The target was a C-GCAxxG-C-C family protein from Desulfosporosinus.

Target sequence: MLEKKEFLTTIERQAAHYFSKGYNCCQSVLLAANDLWELNLDQGIIAAGRFFQHGMGCGSICGALIGAQMVLGILDNRYETKLSNKYARKLSEEFNQTFSSTQCSELRKKQSIMDKIGYKGCQRITFMTAGVFYEFWESVNGNQTPGVSRYSDVK

Starting nanobody, numbered sequentially along the chain: QVQLVESGGGLVQAGGSLRLSCAASRSDLSRALMGWYRQAPGKQRELVADITSNGITNYADSVKGRFTIARDNAKNTAYLQMNSLKPEDTAVYYCNALRFGRNPISLWGQGTQVTVSS

Co-folded model of the target and the binder:
């Protein structure tokens, strides 16, 4: 049986692993993809994600989404898929449909009641973003059209 | 065509050890993530351990410290060393191979029974 569930749980687990090791949400998404697609990313690329934490410190764009956008660009280049800029927008739209915001400040408000202890809310957003990215990437490259994903099914 | 074949299951007393092997017959899985899942009667299939193509391992909390996953890319094989077995480890163990790549591939074995008697 060809189920995509294992791919989703695998990338989510890998991103959560790196987050638990002290990497931020952007770096964790990058490192998960680095392992699974065997990208051999230079340390400088990982370091470049360092300051996207907490919406760049001001509650702006979620660092996990930024990490996903960086992975999209890296895979697009590697596999020469020649994606237009509309795919960056589409990925952000899938993120927004899943979490109802792209802004770190808004995402943190939605978690304040249940996930305030430690960084559980940020970890959840981080690994779920890796899953959102995998579904998006599969739809762009596979036998599925973009926008037909389980991300919509959650809502 | 392409199949994963598990071996090494069987009946063992609590506290004992088993080593499971998973080999692919017709596919190069050196770039795949290899994993072991298990399913006990009446339960959902759960991850036991996996290992990335470059050797990064992950374990379920229930098996940490007792189980070790390894791979031998030259033999296209993954191993699960299971020590200090408990009756609750009784299940059918399935091998899985995931390759992300441009076009993702997922393969499953037919499973091997592990029974741990008290």
């Amino acid at each position: 049986m060809l189920e995509k569930k294992e791919f989703l749980t695998t990338i989510e687990r890998q991103a959560a692993h790196y987050f638990s090791k002290g990497y931020n949400c952007c770096q964790s998404v990058l490192l998960a993809a680095n392992d699974l697609w065997e990208l051999n990313l230079d340390q400088g690329i990982i370091a470049a994600g360092r300051f996207f934490q907490h919406g760049m410190g001001c509650g702006s764009i979620c660092g996990a989404l930024i990490g996903a956008q960086m992975v999209l660009g890296i895979l697009d280049n590697r596999y020469e898929t020649k994606l237009s800029n509309k795919y960056a927008r589409k990925l952000s739209e899938e993120f927004n449909q899943t979490f109802s915001s792209t802004q770190c400040s808004e995402l943190r408000k939605k978690q304040s009641i249940m996930d305030k202890i430690g960084y559980k809310g940020c970890q959840r957003i981080t690994f779920m973003t890796a899953g959102v990215f995998y579904e998006f990437w599969e739809s762009v490259n596979g036998n599925q059209t973009p926008g037909v994903s389980r991300y919509s099914d959650v809502k | 065509q392409v199949q994963l074949v598990e071996s090494g299951g069987g009946l063992v007393q609590a506290g004992g050890s088993l080593r499971l092997s998973c080999a692919a017959s017709r596919s190069d899985l050196s770039r795949a993530l290899m994993g072991w899942y298990r399913q006990a009667p009446g339960k959902q299939r759960e991850l036991v351990a996996d290992i990335t193509s470059n050797g990064i391992t992950n374990y379920a909390d229930s098996v940490k410290g007792r189980f070790t996953i390894a791979r031998d890319n030259a033999k296209n094989t993954a191993y699960l060393q299971m020590n200090s077995l408990k009756p609750e480890d009784t299940a059918v163990y399935y091998c899985n191979a995931l390759r992300f790549g441009r076009n993702p591939i997922s393969l499953w074995g037919q499973g091997t029974q592990v029974t741990v008697s008290s």

All structures and binding effects described here were computed, and none was measured.

Predicted binding after Pro104Tyr in CDR3 was greatly reduced. The proline had rested against target Phe7 and Tyr134, whereas the variant could not be placed with confidence. A broad, rigid ring may have fitted poorly there, and the starting design was kept.

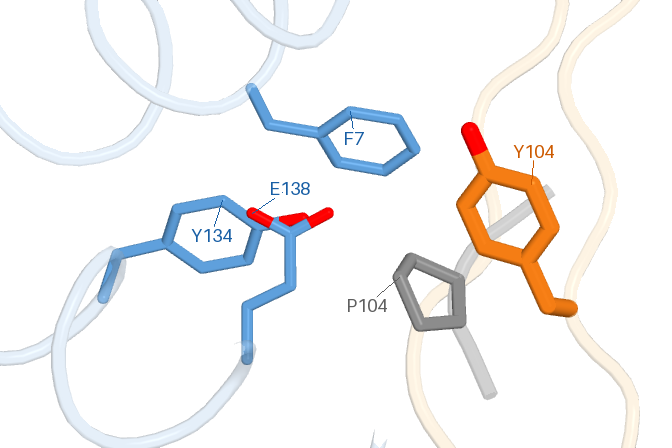
Pro104Tyr overlaid on the earlier pose near Phe7, Tyr134 and Glu138, with the old side chain gray, the new one orange and target residues blue. These views use one predicted model apiece and draw its polar contacts as dashes; a bond that most other predictions lack is treated as absent in the text.

Judged against the starting design, Arg102Lys in CDR3 improved predicted binding. Lysine kept the contact with target Tyr79 and hydrogen-bonded to target Asn141 through the backbone. The binder shifted, bringing its Ile56 against target His17 and losing hydrogen bonds to target Glu38 and Trp37. The slimmer cation may have allowed a better overall fit. This became the best design so far.

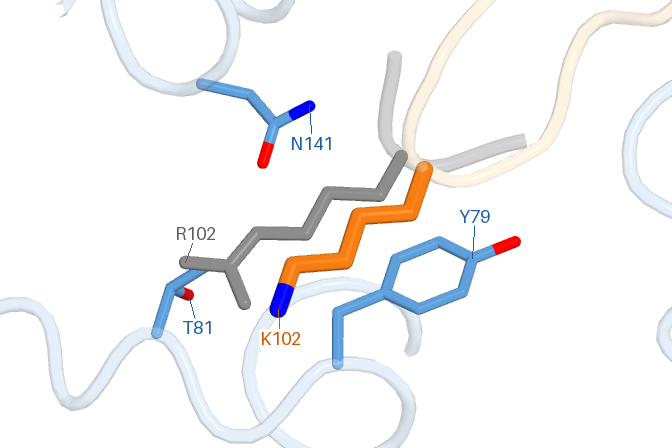
Arg102Lys with target Tyr79, Thr81 and Asn141.

Under Ser106Met in CDR3, the modelled interface became neither stronger nor weaker. Serine had touched target Phe7, and methionine also reached Glu3 and Glu6, although binder Leu33 lost touch with target Thr10. Extra nonpolar bulk beside two acidic residues apparently offered little, and Ser106 stayed.

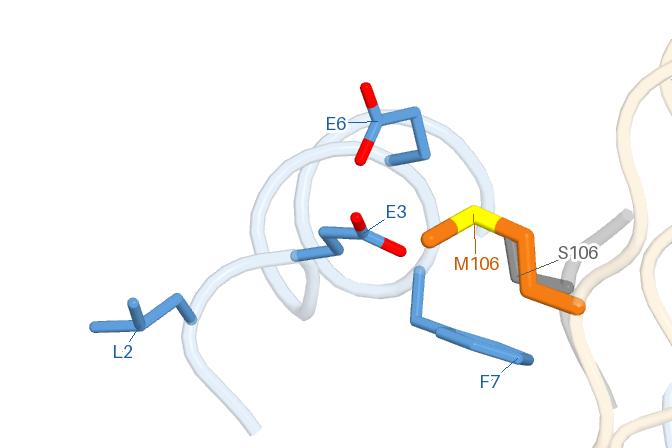
Ser106Met with target Glu3, Glu6 and Phe7.

Carrying Arg31Tyr/Phe100Trp, the binder was expected to attach about as firmly as the best design so far. In CDR1, Tyr31 still lay against target Glu38 but could not keep the salt bridge. In CDR3, Trp100 retained phenylalanine's contacts with target Phe7, Thr10, Leu36, Trp37 and Tyr134 and added Ile11 as the pose shifted. This largely hydrophobic pocket seemed to accept a larger aromatic, though a gain and a loss could have cancelled. Neither substitution was kept.

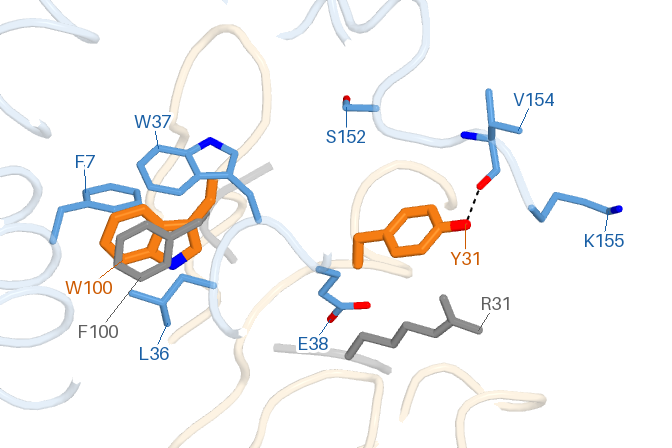
Arg31Tyr/Phe100Trp with target Phe7, Leu36, Trp37 and Glu38.

The predicted interface for Phe100Tyr was far worse than that of the best design so far. No reliable pose remained, although only a hydroxyl had been added to the ring in the pocket. Burying that polar group without a hydrogen-bond partner was a plausible cost, and Phe100 stayed.

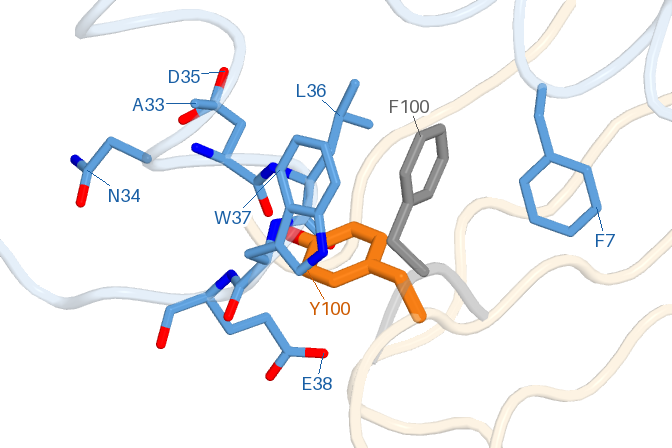
Phe100Tyr overlaid on the earlier pose near target Phe7, Leu36 and Trp37.

Leu107Ala in CDR3 was predicted to be detrimental to binding and was dropped. Neither side chain touched the target consistently, so the contacts did not explain the loss. Leucine may have supported the loop's shape.

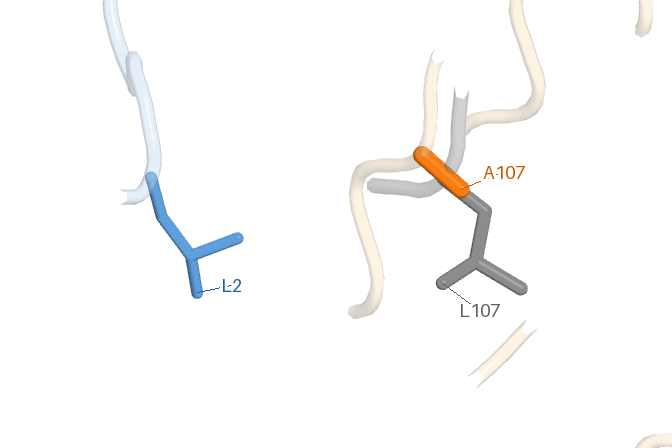
Leu107Ala with target Leu2.

Predicted binding after Asp50Tyr/Asn103Arg improved. In CDR2, Tyr50 gave up aspartate's salt bridge to target Arg13, lay across Thr10, Arg13 and Gln14, and hydrogen-bonded to both the side chain and backbone of Gln14. In CDR3, Arg103 reached target Thr145, where asparagine had made no lasting contact. In the shifted pose, binder Asn58 and the Tyr59 backbone hydrogen-bonded to target Arg13, and binder Phe100 reached target Ile11. A ring with a polar tip seemed well suited to this polar helix face, but the two substitutions were not separated. Both entered the best design so far.

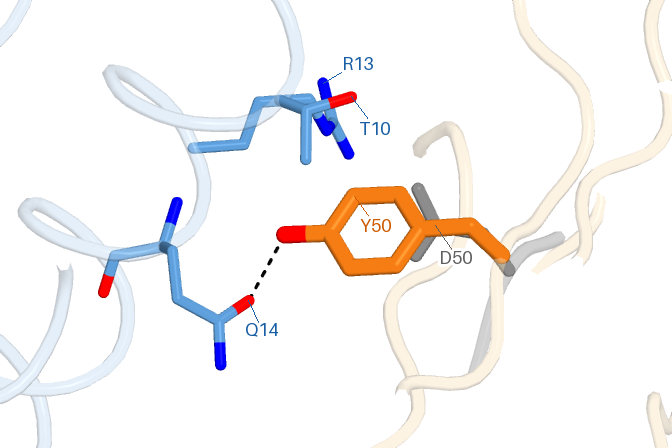
Asp50Tyr with target Thr10, Arg13 and Gln14.

Judged against that design, Lys102Glu diminished predicted binding. Glutamate still touched target Tyr79, but the backbone hydrogen bond to target Asn141 disappeared, as did the links from binder Arg103 to target Thr145 and binder Ser106 to target Glu6. Reversing the charge may have unsettled this end of CDR3, and Lys102 was retained.

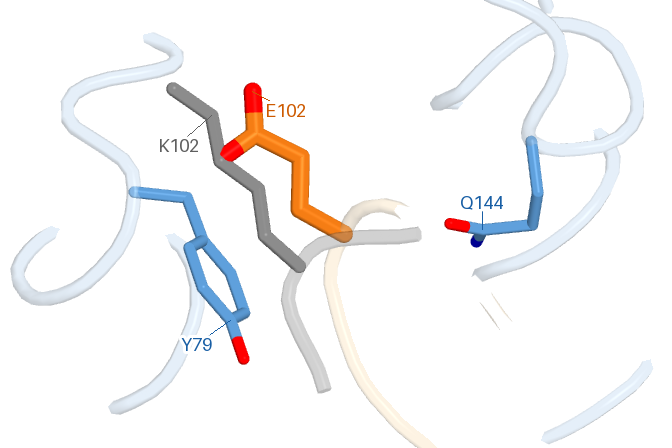
Lys102Glu with target Tyr79 and Gln144.

Under Phe100Met, the modelled interface became much weaker. Phenylalanine had filled the pocket around target Phe7, Trp37 and Tyr134, while the methionine variant had no dependable pose and was discarded. Hydrophobicity alone seemed insufficient, perhaps because a flexible chain could not replace a flat ring among aromatic neighbours.

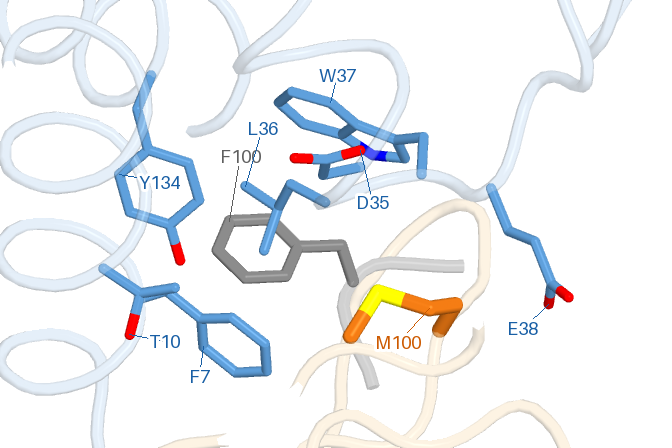
Phe100Met with target Phe7, Leu36, Trp37 and Tyr134.

Carrying Arg99Leu/Ile105Leu, the binder was expected to attach less firmly. Both CDR3 positions only grazed target Phe7, before and after. The loop gained backbone hydrogen bonds to target Trp137, but binder Tyr50 lost its bond to the target Gln14 backbone, and the contacts with target Ile11 and Thr145 lapsed. The effect was probably indirect and could not be assigned to either substitution. Both were dropped.

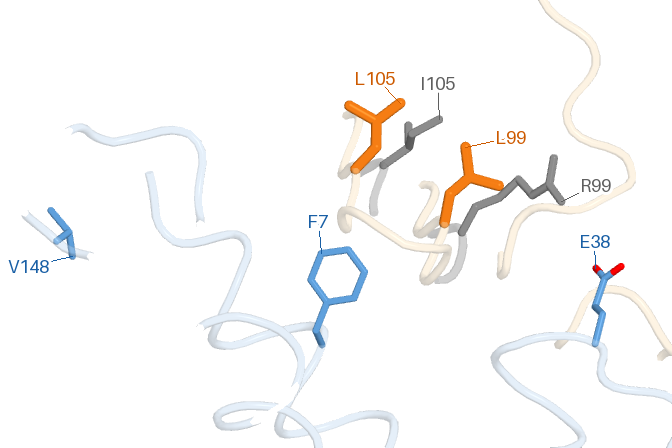
Arg99Leu/Ile105Leu with target Phe7, Glu38 and Val148.

The predicted interface for Ser106Gly was about equal to that of the best design so far. Serine had touched target Glu3 and Phe7 and hydrogen-bonded to Glu6. Glycine lost that bond and only brushed the other two, while binder Trp108 reached target Glu3 and CDR3 gained backbone bonds to target Trp137. With methionine also neutral, this side chain appeared to matter little, and serine stayed.

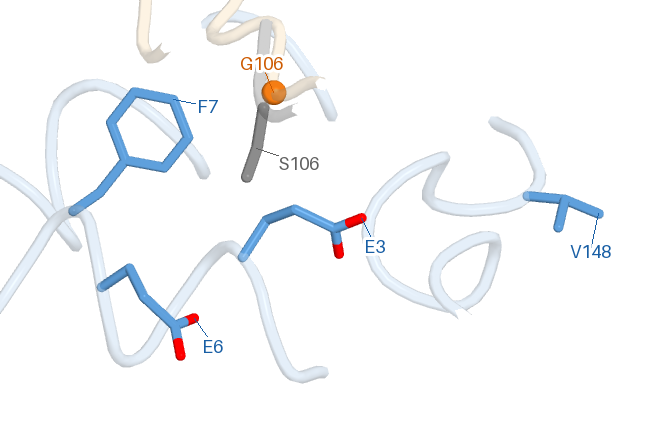
Ser106Gly with target Glu3, Glu6 and Phe7.

Leu33Asn in CDR1 was predicted to be highly detrimental. Leucine had lain against target Thr10, and the asparagine variant could not be positioned reliably. A polar amide probably made a poor replacement for nonpolar packing at the pocket's rim, so Leu33 stayed.

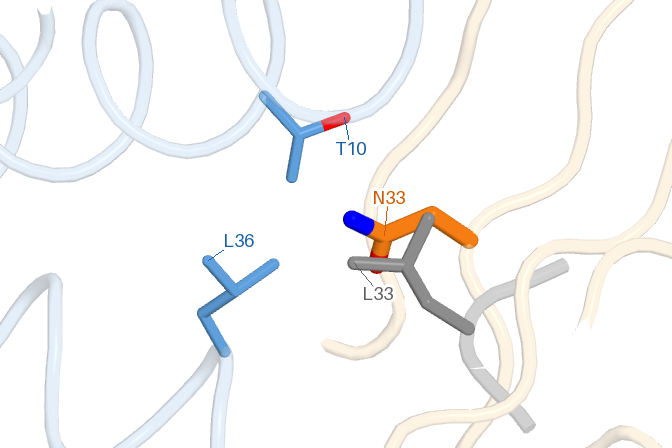
Leu33Asn with target Thr10 and Leu36.

Predicted binding after Leu98Tyr in CDR3 fell sharply. Leucine had fitted against target Glu6 and Phe7, whereas tyrosine left the binding geometry uncertain. The larger, more polar side chain may have been hard to accommodate against this helix, and it was not kept.

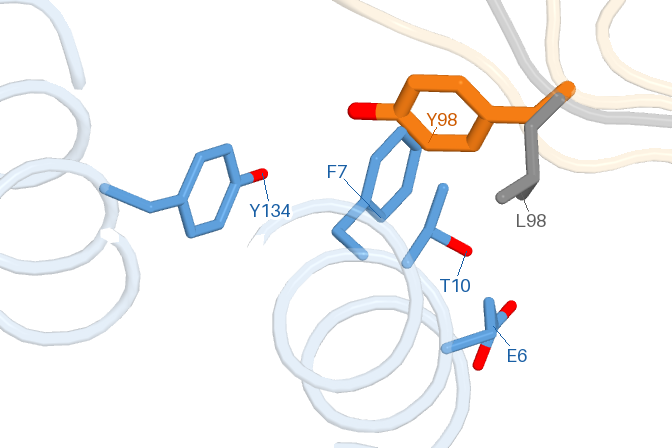
Leu98Tyr overlaid on the earlier pose near target Glu6, Phe7 and Thr10.

Judged against the best design so far, Asn96Lys at the base of CDR3 greatly diminished predicted binding. Asparagine had hardly reached target Glu6, and lysine formed a salt bridge with target Glu3. However, the pose moved: binder Tyr50 lost its packing against target Arg13 and its bond to the Gln14 backbone, and binder Phe100 left target Ile11. The new ion pair may have come at the expense of the central fit, and Asn96 stayed.

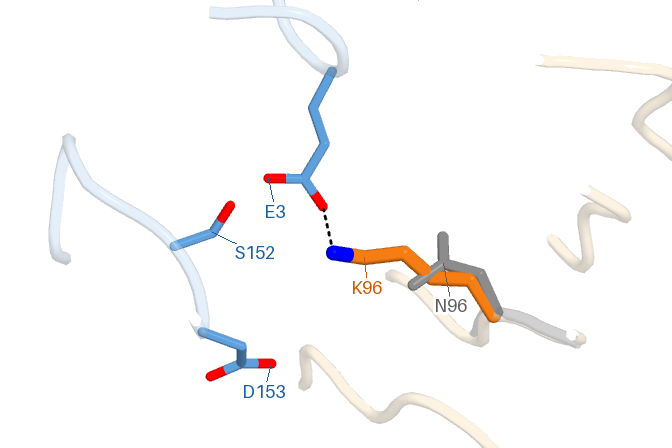
Asn96Lys with target Glu3, Ser152 and Asp153, the old binder overlaid on the new pose.

Under Leu98Gln/Arg103Tyr, the modelled interface became far weaker. Leu98 had contacted target Glu6 and Phe7, and Arg103 target Thr145, but the variant gave no trustworthy pose and was set aside. Losing leucine's nonpolar fit would agree with the Leu98Tyr result, although Tyr103 could also have contributed.

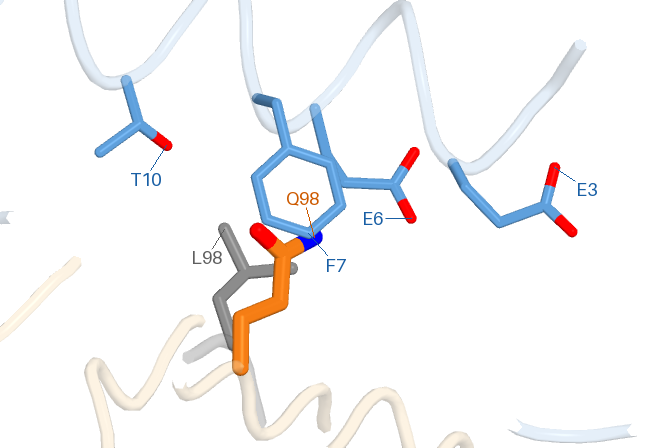
Leu98Gln overlaid on the earlier pose near target Glu6, Phe7 and Thr10.

Carrying Arg31Lys/Pro104Arg, the binder was expected to attach with roughly equal firmness. Lys31 touched target Glu38 without the former salt bridge. Arg104 kept proline's contact with target Phe7, reached Lys4 and formed a salt bridge with Glu138, while contacts with target Ile11 and Thr145 were lost. Proline was therefore dispensable in this pairing, perhaps because arginine could bend toward an acidic partner where tyrosine could not. Neither substitution was carried forward.

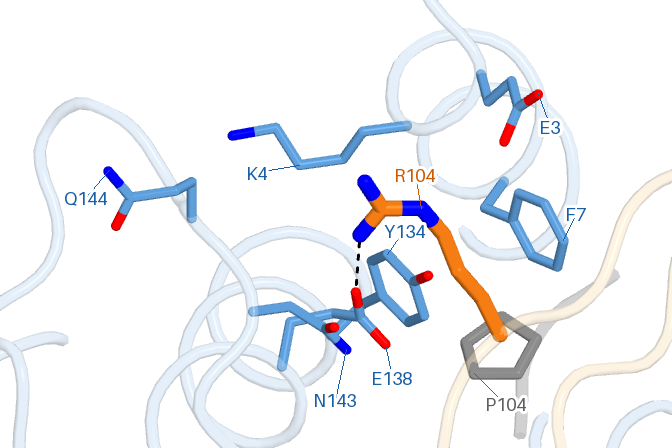
Pro104Arg with target Lys4, Phe7 and Glu138.

The predicted interface for Tyr50Asp/Lys102Arg, which restored two starting residues, was far worse than that of the best design so far. Asp50 regained the salt bridge to target Arg13 but lost tyrosine's contacts with Thr10 and Gln14, and binder Asn58 let go of target Arg13. Arg102 still touched target Tyr79 and hydrogen-bonded to Asn141. The variant was dropped, and it suggested that Arg103 alone could not sustain the earlier gains.

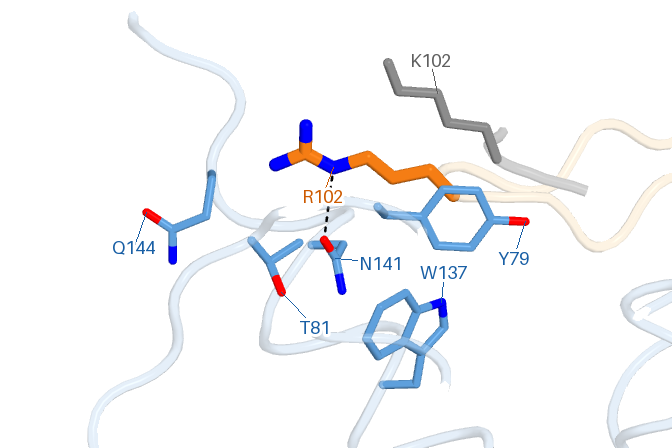
Lys102Arg with target Tyr79, Trp137 and Asn141.

The best design overall carried Asp50Tyr/Arg102Lys/Asn103Arg. It was predicted to bind far better than the starting nanobody, with a confidently modelled interface.

Final sequence: QVQLVESGGGLVQAGGSLRLSCAASRSDLSRALMGWYRQAPGKQRELVAYITSNGITNYADSVKGRFTIARDNAKNTAYLQMNSLKPEDTAVYYCNALRFGKRPISLWGQGTQVTVSS

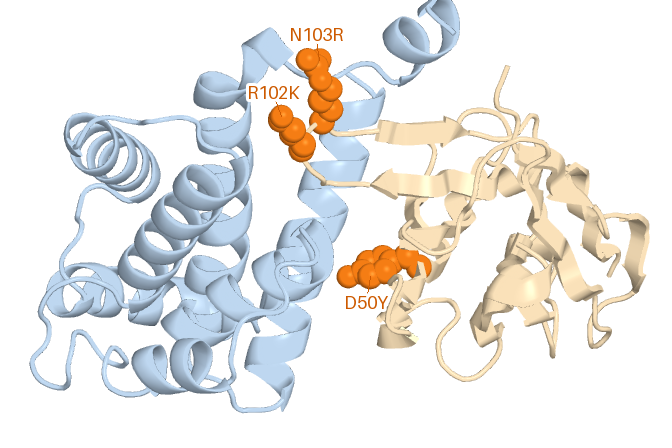
The final complex, with the target pale blue, the binder pale orange and side chains that differ from the start as orange spheres.

The predictions favored a nonpolar aromatic at binder position 100, in the pocket lined by target Phe7, Thr10, Ile11, Leu36, Trp37 and Tyr134. Phenylalanine suited it, and tryptophan was tolerated in a paired change. They also favored leucines at binder positions 33 and 98, against target Thr10 and Glu6/Phe7 respectively. Lysine was preferred to arginine or glutamate at 102, beside target Tyr79 and Asn141. Tyrosine at 50, introduced with Arg103, supplied packing and hydrogen bonds along target Thr10, Arg13 and Gln14, while binder Asn58 and Tyr59 held Arg13. Position 106 was permissive, and position 31 appeared to be so in paired changes.

The predictions disfavored tyrosine or methionine at binder position 100, more polar replacements for Leu33 or Leu98, tyrosine at 104 and lysine at 96. They also argued for care with CDR3 residues that made little or no contact, such as Leu107. Overall, they favored preserving the hydrophobic centre and its surrounding hydrogen bonds over adding a salt bridge that displaced the binder.